The surface this antibody Fv covers on its target, a Sphingomonas acyl carrier protein, is mostly helical, with adjoining loops, and mixes acidic and nonpolar side chains.

Target: MDIASRVRIIASREFSRHIDDVQPETKLVTFGIDYIDIACLAIELQDRLGIELSHAELERLEKPTATVADLIGMVERAKVMA

Starting design: VH: QVQLVQSGAEVKKPGSSVKVSCKASGGTFSNTIVSWVRQAPGQGLEWMGWISTDSGDTNYAQKFQGRVIITADESSNTAYMELNSLKSEDTAVYYCAKSGYPMRSEGGYYYALLLYIWGQGTMVTVSS VL: DIVLTQTPLSLPVSLGDQASISCRSSQSVVHSNGNNYLHWYLQKPGQSPKLLIYKVSSRASGVPDRFSGSGSGTDFTLKISRVEAEDLGVYFCSQHVNTLTVTFGAGTKLELK

Folding the sequences together gives this model.
Amino acid sequence: MDIASRVRIIASREFSRHIDDVQPETKLVTFGIDYIDIACLAIELQDRLGIELSHAELERLEKPTATVADLIGMVERAKVMA
Amino acid sequence: QVQLVQSGAEVKKPGSSVKVSCKASGGTFSNTIVSWVRQAPGQGLEWMGWISTDSGDTNYAQKFQGRVIITADESSNTAYMELNSLKSEDTAVYYCAKSGYPMRSEGGYYYALLLYIWGQGTMVTVSS
Amino acid sequence: DIVLTQTPLSLPVSLGDQASISCRSSQSVVHSNGNNYLHWYLQKPGQSPKLLIYKVSSRASGVPDRFSGSGSGTDFTLKISRVEAEDLGVYFCSQHVNTLTVTFGAGTKLELK
Repeated sequence: MDIASRVRIIASREFSRHIDDVQPETKLVTFGIDYIDIACLAIELQDRLGIELSHAELERLEKPTATVADLIGMVERAKVMA
Repeated sequence: QVQLVQSGAEVKKPGSSVKVSCKASGGTFSNTIVSWVRQAPGQGLEWMGWISTDSGDTNYAQKFQGRVIITADESSNTAYMELNSLKSEDTAVYYCAKSGYPMRSEGGYYYALLLYIWGQGTMVTVSS
Repeated sequence: DIVLTQTPLSLPVSLGDQASISCRSSQSVVHSNGNNYLHWYLQKPGQSPKLLIYKVSSRASGVPDRFSGSGSGTDFTLKISRVEAEDLGVYFCSQHVNTLTVTFGAGTKLELK
């Protein structure tokens, strides 16, 4: 299973959304999530994918324009650095 | 995975102070919130306060204001809780706990006070 | 200060029973962003507490789906559809709606009987 699919599944679970609603172009704000959801998602991503996410990467997700594709890109960059 | 390892049990006299350490291993305390919670024998959980390891900002429960000092040393991945002027009712297990990341947006900091990872606890006994 | 009142304080069960635990807050725990910052922790005998449910209904990592949370505003419920031996312990609700301080309920002990 590729990284994009794994990230979408984890986000679908953490945001309590159907996987079909978690598309790369979907803005994170549409899930009605806040900083606590982002913090929990970051912990899940680190634990399940064996990566470490920086504060700078997580701040990008706070922007109102942030999408699932941005989330996937963050994870992909963290896997390369590992 | 991050694990929080706390210092060993302590026996203290009333009026003295105690300083409990909490060290992160398998990860870092960088850019996180560390909370301290205590539990008296047979009792529930009582939140004491937190520190933001990035900014050094602290916030204490009113009950402990003036008696508790929470600090962190990022270079050693260790947080500390010091409780002064100990009384017998301070006998408890003291836990450190880590939440995710502090986040900043318009209107200030958002603190994730969700206690996601807990240390093993440190028993502090205050007796004369 | 927001007071969280849990009922019952002790809940004797047989394995396989359905269990329900209530947490009532003295004030709304709805943040201005619309979210309820009400969480559940489980403390198994001799262990540290562990996060179970956050934001009312979201299960933490590794928490089985027999656990479900519900409620809004001031009234919240944790349900276990089929109690297993590993579920025994003390359940605490907590809140941090002001994002600065935390309070806990007094706990509900789930025990065999």

All structures and binding outcomes here are predictions from computation, not measurements. H: and L: mark the binder's heavy and light chains, each numbered sequentially; unprefixed residues are the target's. Each mutant is made from and compared with the reference, the best design so far. Initially that is the starting design, which the model cannot place reliably on the target.

## Mutant 1

Problem: What does L:Lys55Tyr + L:His96Phe do, in CDR-L2 and CDR-L3, where contacts are unknown?

Solution: It underperforms in silico. The pose remains uncertain, so contacts cannot say why.

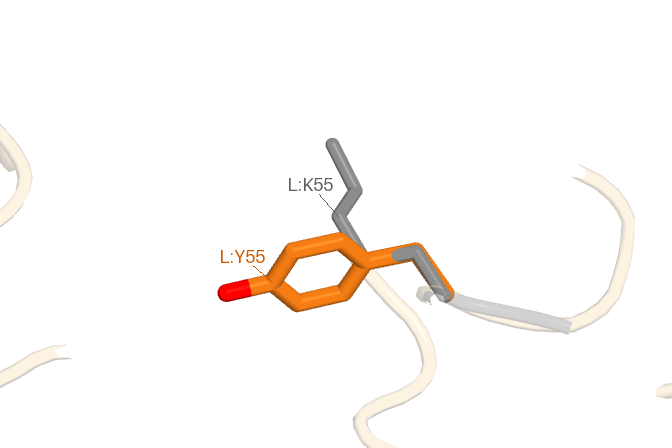
L:Lys55Tyr, with no target residue near enough to draw; close-ups show old side chains gray, new ones orange and target residues blue. Dashes in these pictures mark polar contacts in a single prediction; the text follows the consensus of the predictions, so the two can differ.

## Mutant 2

Problem: Does H:Leu114Ile, at a CDR-H3 position without established contacts, matter?

Solution: Predicted binding is essentially unchanged. Exchanging these similar nonpolar side chains leaves the pose unresolved.

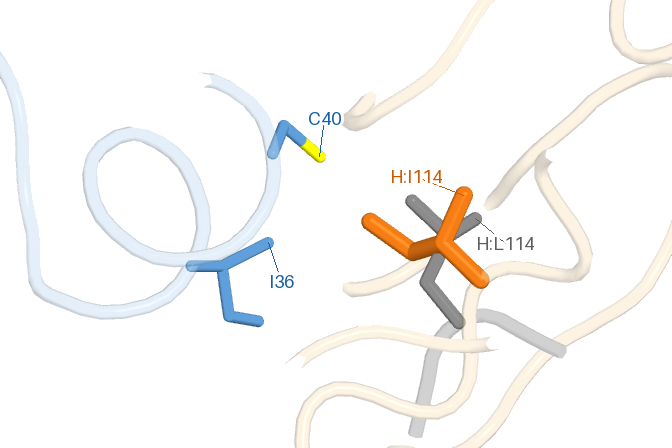
H:Leu114Ile with Ile36 and Cys40.

## Mutant 3

Problem: Neither residue has known partners, so how does H:Ser30Tyr + H:Tyr101Gln, in CDR-H1 and CDR-H3, fare?

Solution: It is predicted to boost binding and becomes the reference. A defined pose emerges: H:Tyr30 lies against Glu52 and Leu53, its backbone hydrogen-bonding to Gln46. H:Gln101 touches Ala42, Ile43 and Leu58 and hydrogen-bonds to Gln46 and the Leu53 backbone. Either edit could be responsible.

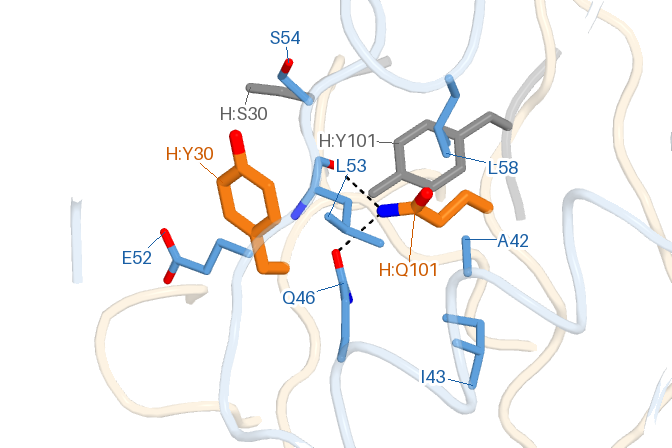
H:Ser30Tyr + H:Tyr101Gln with Ala42, Ile43, Gln46, Glu52, Leu53 and Leu58.

## Mutant 4

Problem: H:Lys98 (CDR-H3) touches Ile43 and salt-bridges Asp47; L:Asn35 (CDR-L1) hydrogen-bonds to Asp34. What follows from H:Lys98Arg + L:Asn35Tyr?

Solution: The mutant underperforms badly in silico, and its pose becomes unreliable. Either larger side chain may fit poorly.

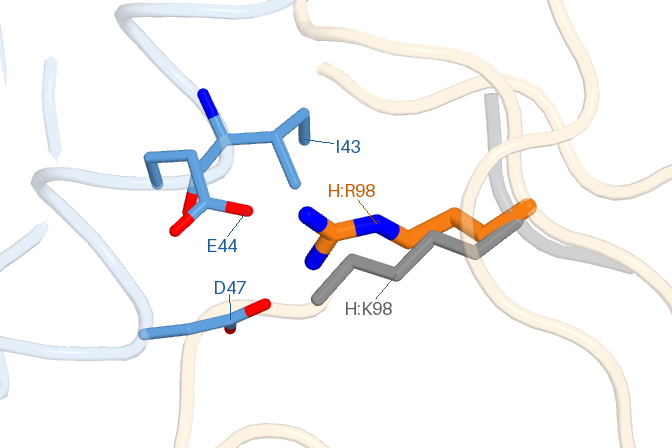
H:Lys98Arg with Ile43, Glu44 and Asp47.

## Mutant 5

Problem: H:Tyr30 meets Gln46, Glu52 and Leu53, while L:His31 grazes Tyr35. What about H:Tyr30Lys + L:His31Trp?

Solution: The pair is predicted to diminish binding. L:Trp31 remains peripheral, H:Lys30 finds no lasting partner, and H:Asn31 loses its hydrogen bond to His55. Removing the tyrosine ring may loosen CDR-H1.

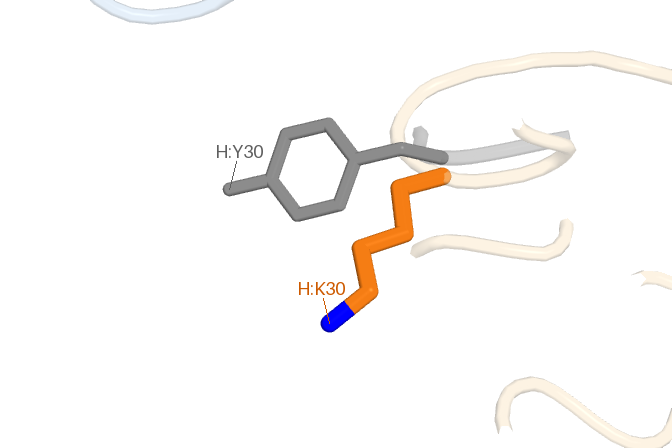
H:Tyr30Lys, with no target residue near enough to draw.

## Mutant 6

Problem: H:Gln101 sits among Ala42, Ile43, Gln46, Leu53 and Leu58; L:Asn33 hydrogen-bonds to Asp34. How does H:Gln101Tyr + L:Asn33His compare?

Solution: It underperforms in silico. H:Tyr101 keeps Ala42, Gln46 and Leu58, but L:His33 disengages and CDR-H1 loses contacts. The missing Asp34 bond may contribute.

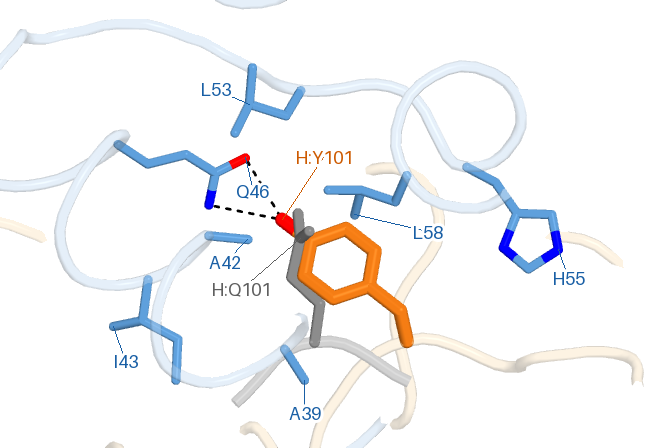
H:Gln101Tyr with Ala42, Ile43, Gln46, Leu53 and Leu58.

## Mutant 7

Problem: Framework residue L:Tyr54 hydrogen-bonds to the Glu14 backbone. What does L:Tyr54Arg do?

Solution: This edit is predicted to boost binding greatly and is carried forward. Arginine keeps that bond, salt-bridges Glu14 and Asp37, and rests against Cys40. Its positive charge likely suits the neighboring carboxylates.

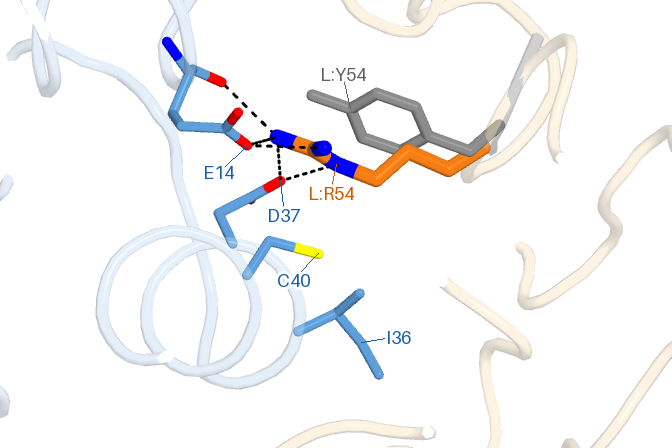
L:Tyr54Arg with Glu14, Ile36, Asp37 and Cys40.

## Mutant 8

Problem: H:Tyr30 covers Glu52 and Leu53; H:Arg104 (CDR-H3) salt-bridges Glu59. What follows from H:Tyr30Lys + H:Arg104Glu?

Solution: It is predicted to diminish binding sharply. H:Lys30 only brushes Glu52, and H:Glu104, despite a backbone hydrogen bond, puts negative charge beside Glu59. Repulsion and the lost ring probably both cost.

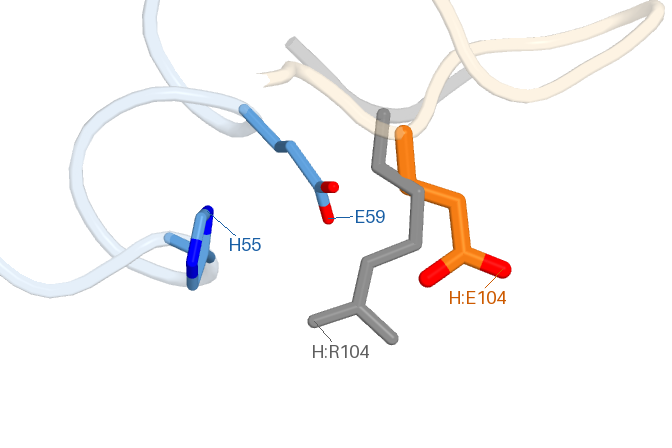
H:Arg104Glu with His55 and Glu59.

## Mutant 9

Problem: H:Lys98 engages Ile43 and Asp47; H:Tyr110 (CDR-H3) leans on Tyr35. How does H:Lys98Arg + H:Tyr110Trp fare?

Solution: In silico, it underperforms by a wide margin. Both replacements keep those contacts, yet H:Tyr30 loses Gln46 and Leu53. Added bulk may displace CDR-H1, though local contacts do not explain the drop.

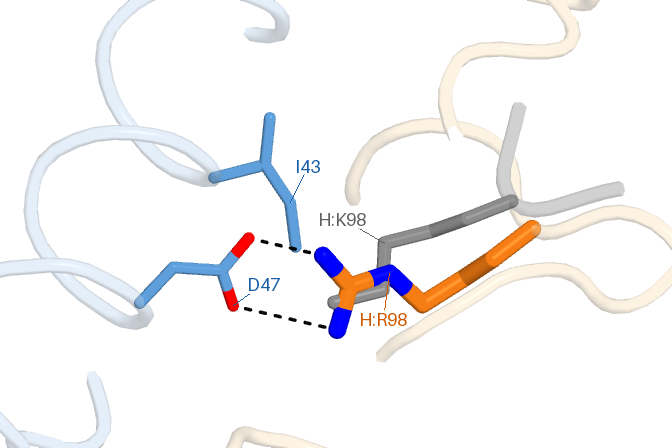
H:Lys98Arg with Ile43 and Asp47.

## Mutant 10

Problem: H:Tyr30 contacts Gln46, Glu52 and Leu53. What does H:Tyr30Ser do alone?

Solution: Reversion is predicted to diminish binding greatly. Serine hydrogen-bonds to Glu52, but H:Thr28 loses Gln46 and Asp47, and H:Asn31 its His55 bond. The ring apparently steadies the whole loop.

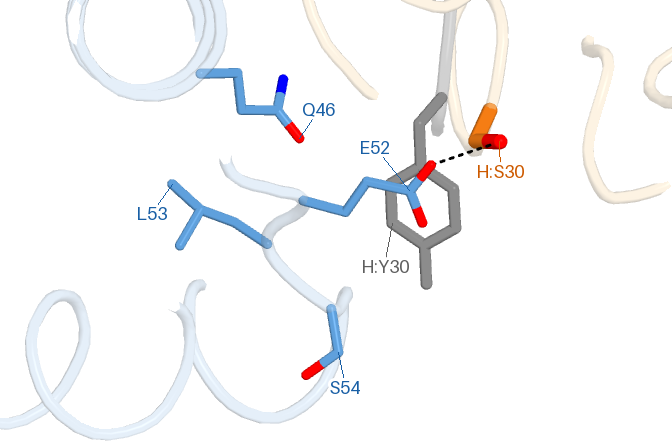
H:Tyr30Ser with Gln46, Glu52, Leu53 and Ser54.

## Mutant 11

Problem: H:Lys98 pairs with Asp47, and nearby H:Gly100 skims Ala39 and Ile43. What about H:Lys98His + H:Gly100Trp?

Solution: This mutant underperforms severely in silico. H:Trp100 reaches Ala39 and Leu58, but the pose shifts and H:His98 disengages. The lost salt bridge, tryptophan's bulk or both may be responsible.

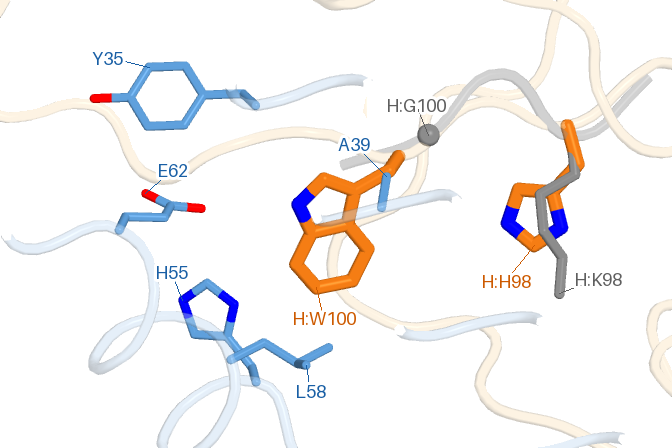
H:Lys98His + H:Gly100Trp with Tyr35, Ala39, His55, Leu58 and Glu62.

## Mutant 12

Problem: H:Asn31 hydrogen-bonds to His55 and the Leu53 backbone, L:Asn35 to Asp34. How does H:Asn31Leu + L:Asn35Met compare?

Solution: It is predicted to diminish binding steeply. Leucine hardly reaches His55, and methionine merely rests on Asp34. These nonpolar side chains cannot replace the amides' hydrogen bonds, a likely cause.

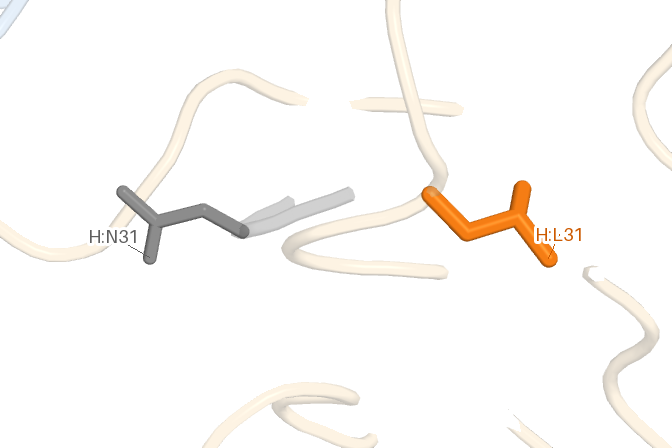
H:Asn31Leu, with no target residue near enough to draw.

## Mutant 13

Problem: H:Gly27 (CDR-H1) grazes Asp47. What does H:Gly27Thr do?

Solution: It underperforms in silico. Threonine hydrogen-bonds to Asp47, but H:Thr28 and H:Tyr30 lose their backbone bonds to the target. The loop may need glycine's flexibility.

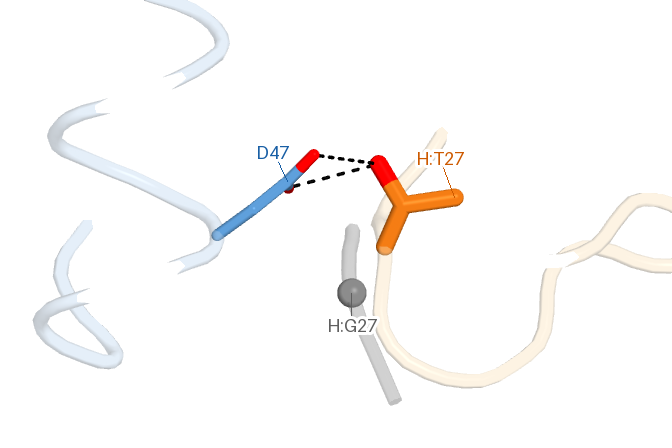
H:Gly27Thr with Asp47.

## Mutant 14

Problem: H:Gln101 touches Ala42 and Leu58 and hydrogen-bonds to Gln46. How does H:Gln101Phe fare?

Solution: The edit is predicted to diminish binding. Phenylalanine nestles widely, including against Ala39, Ile43, Leu53 and His55, but cannot make the Gln46 bond, and CDR-H1 loses contacts. Broader packing apparently fails to compensate.

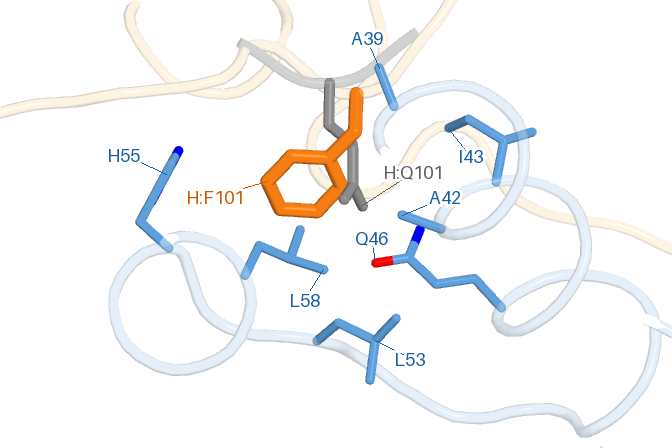
H:Gln101Phe with Ala39, Ala42, Ile43, Gln46, Leu53, His55 and Leu58.

## Mutant 15

Problem: L:Asn33 and L:Asn35 both hydrogen-bond to Asp34. What follows from L:Asn33Ser + L:Asn35Thr?

Solution: The pair underperforms in silico. Threonine keeps its bond, but serine may be too short, only brushing Asp34. L:Lys55 also stops resting against that residue.

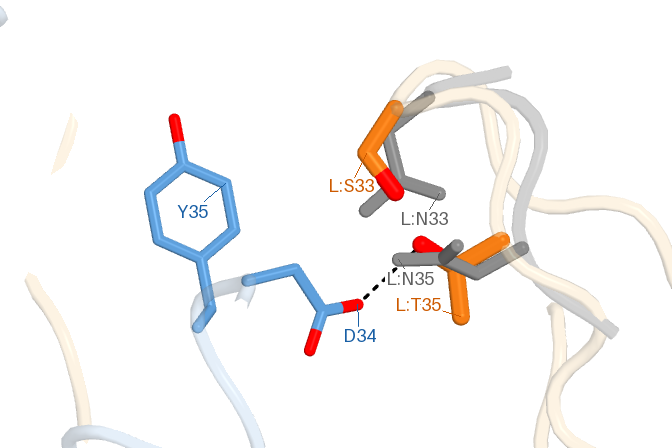
L:Asn33Ser + L:Asn35Thr with Asp34 and Tyr35.

## Mutant 16

Problem: H:Thr32 (CDR-H1) skims Gln46; H:Met103 (CDR-H3) touches Tyr35, Ile38, Leu58 and Glu62. What about H:Thr32Val + H:Met103Arg?

Solution: It outperforms in silico and becomes the reference. Valine stays peripheral, while arginine keeps Tyr35 and salt-bridges Glu62. That charge pairing is the likelier cause, though neither edit is tested alone.

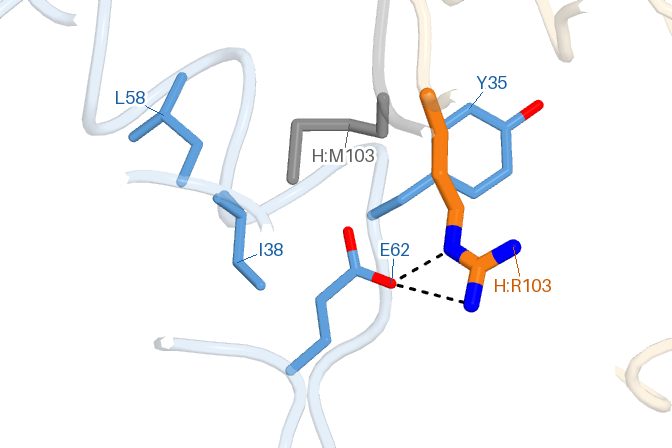
H:Met103Arg with Tyr35, Ile38, Leu58 and Glu62.

## Mutant 17

Problem: H:Thr28 touches Gln46 and Asp47; L:Tyr37 (CDR-L1) hydrogen-bonds to Asp34 and contacts Tyr35 and Ile36. Does H:Thr28Ser + L:Tyr37His matter?

Solution: In silico it is about level, so the reference stays. Serine keeps the backbone bond to Asp47, and histidine keeps Tyr35 and Ile36. The lost Gln46 and Asp34 contacts seem dispensable or offset elsewhere.

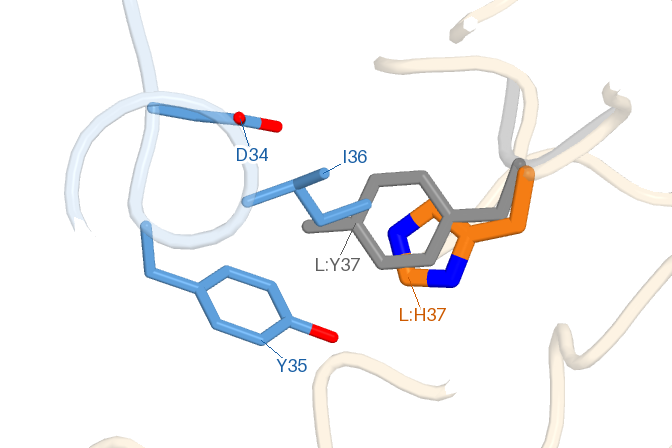
L:Tyr37His with Asp34, Tyr35 and Ile36.

## Mutant 18

Problem: H:Gln101 hydrogen-bonds to Gln46 and the Leu53 backbone and touches Leu58; H:Tyr110 leans on Tyr35. How does H:Gln101Tyr + H:Tyr110Glu compare?

Solution: The pair is predicted to boost binding and is kept. H:Tyr101 now lies against Tyr35, Ile38, Ala39, Ala42 and Leu58 and hydrogen-bonds to Glu62. The backbones of H:Tyr101, H:Glu110 and H:Ala112 hydrogen-bond to Tyr35. Tyrosine sits differently than in mutant 6, so its value probably depends on the surrounding sequence.

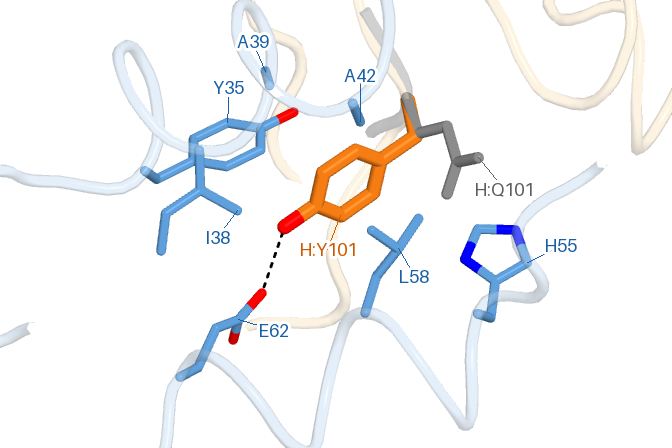
H:Gln101Tyr with Tyr35, Ile38, Ala39, Ala42, Leu58 and Glu62.

## What the target wants

Mutant 18 is the overall best, far outperforming the start in silico with a confidently modelled interface. It carries H:Ser30Tyr + H:Thr32Val + H:Met103Arg + H:Tyr110Glu + L:Tyr54Arg, with H:Tyr101 restored.

Final design: VH: QVQLVQSGAEVKKPGSSVKVSCKASGGTFYNVIVSWVRQAPGQGLEWMGWISTDSGDTNYAQKFQGRVIITADESSNTAYMELNSLKSEDTAVYYCAKSGYPRRSEGGYEYALLLYIWGQGTMVTVSS VL: DIVLTQTPLSLPVSLGDQASISCRSSQSVVHSNGNNYLHWYLQKPGQSPKLLIRKVSSRASGVPDRFSGSGSGTDFTLKISRVEAEDLGVYFCSQHVNTLTVTFGAGTKLELK

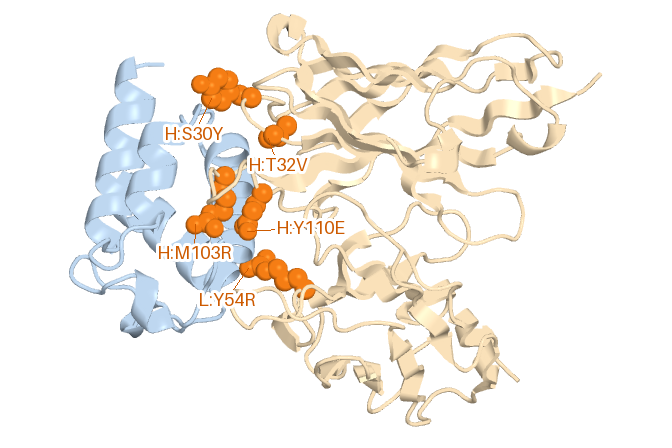
The final complex, target pale blue and binder pale orange, with side chains that differ from the start as orange spheres.

The predictions favor positive charges facing the target's acids: L:Arg54 at Glu14 and Asp37, L:Lys55 at Asp34 and Asp37, H:Lys98 at Asp47, and H:Arg103 at Glu62. They favor tyrosine at H:30, over Glu52 and Leu53, and, alongside H:Arg103 and H:Glu110, at H:101, in the nonpolar patch around Ala39 and Leu58. Asparagines suit H:31, L:33 and L:35, hydrogen-bonding to His55 or Asp34. Single edits support L:Arg54 and H:Tyr30 most directly.

The predictions disfavor threonine at H:27, phenylalanine at H:101 and, on evidence from paired edits, replacing H:Lys98, enlarging H:Gly100 or placing an acid beside Glu59. Above all, they disfavor buying new contacts at the cost of CDR-H1's hold on Gln46, Asp47 and Leu53.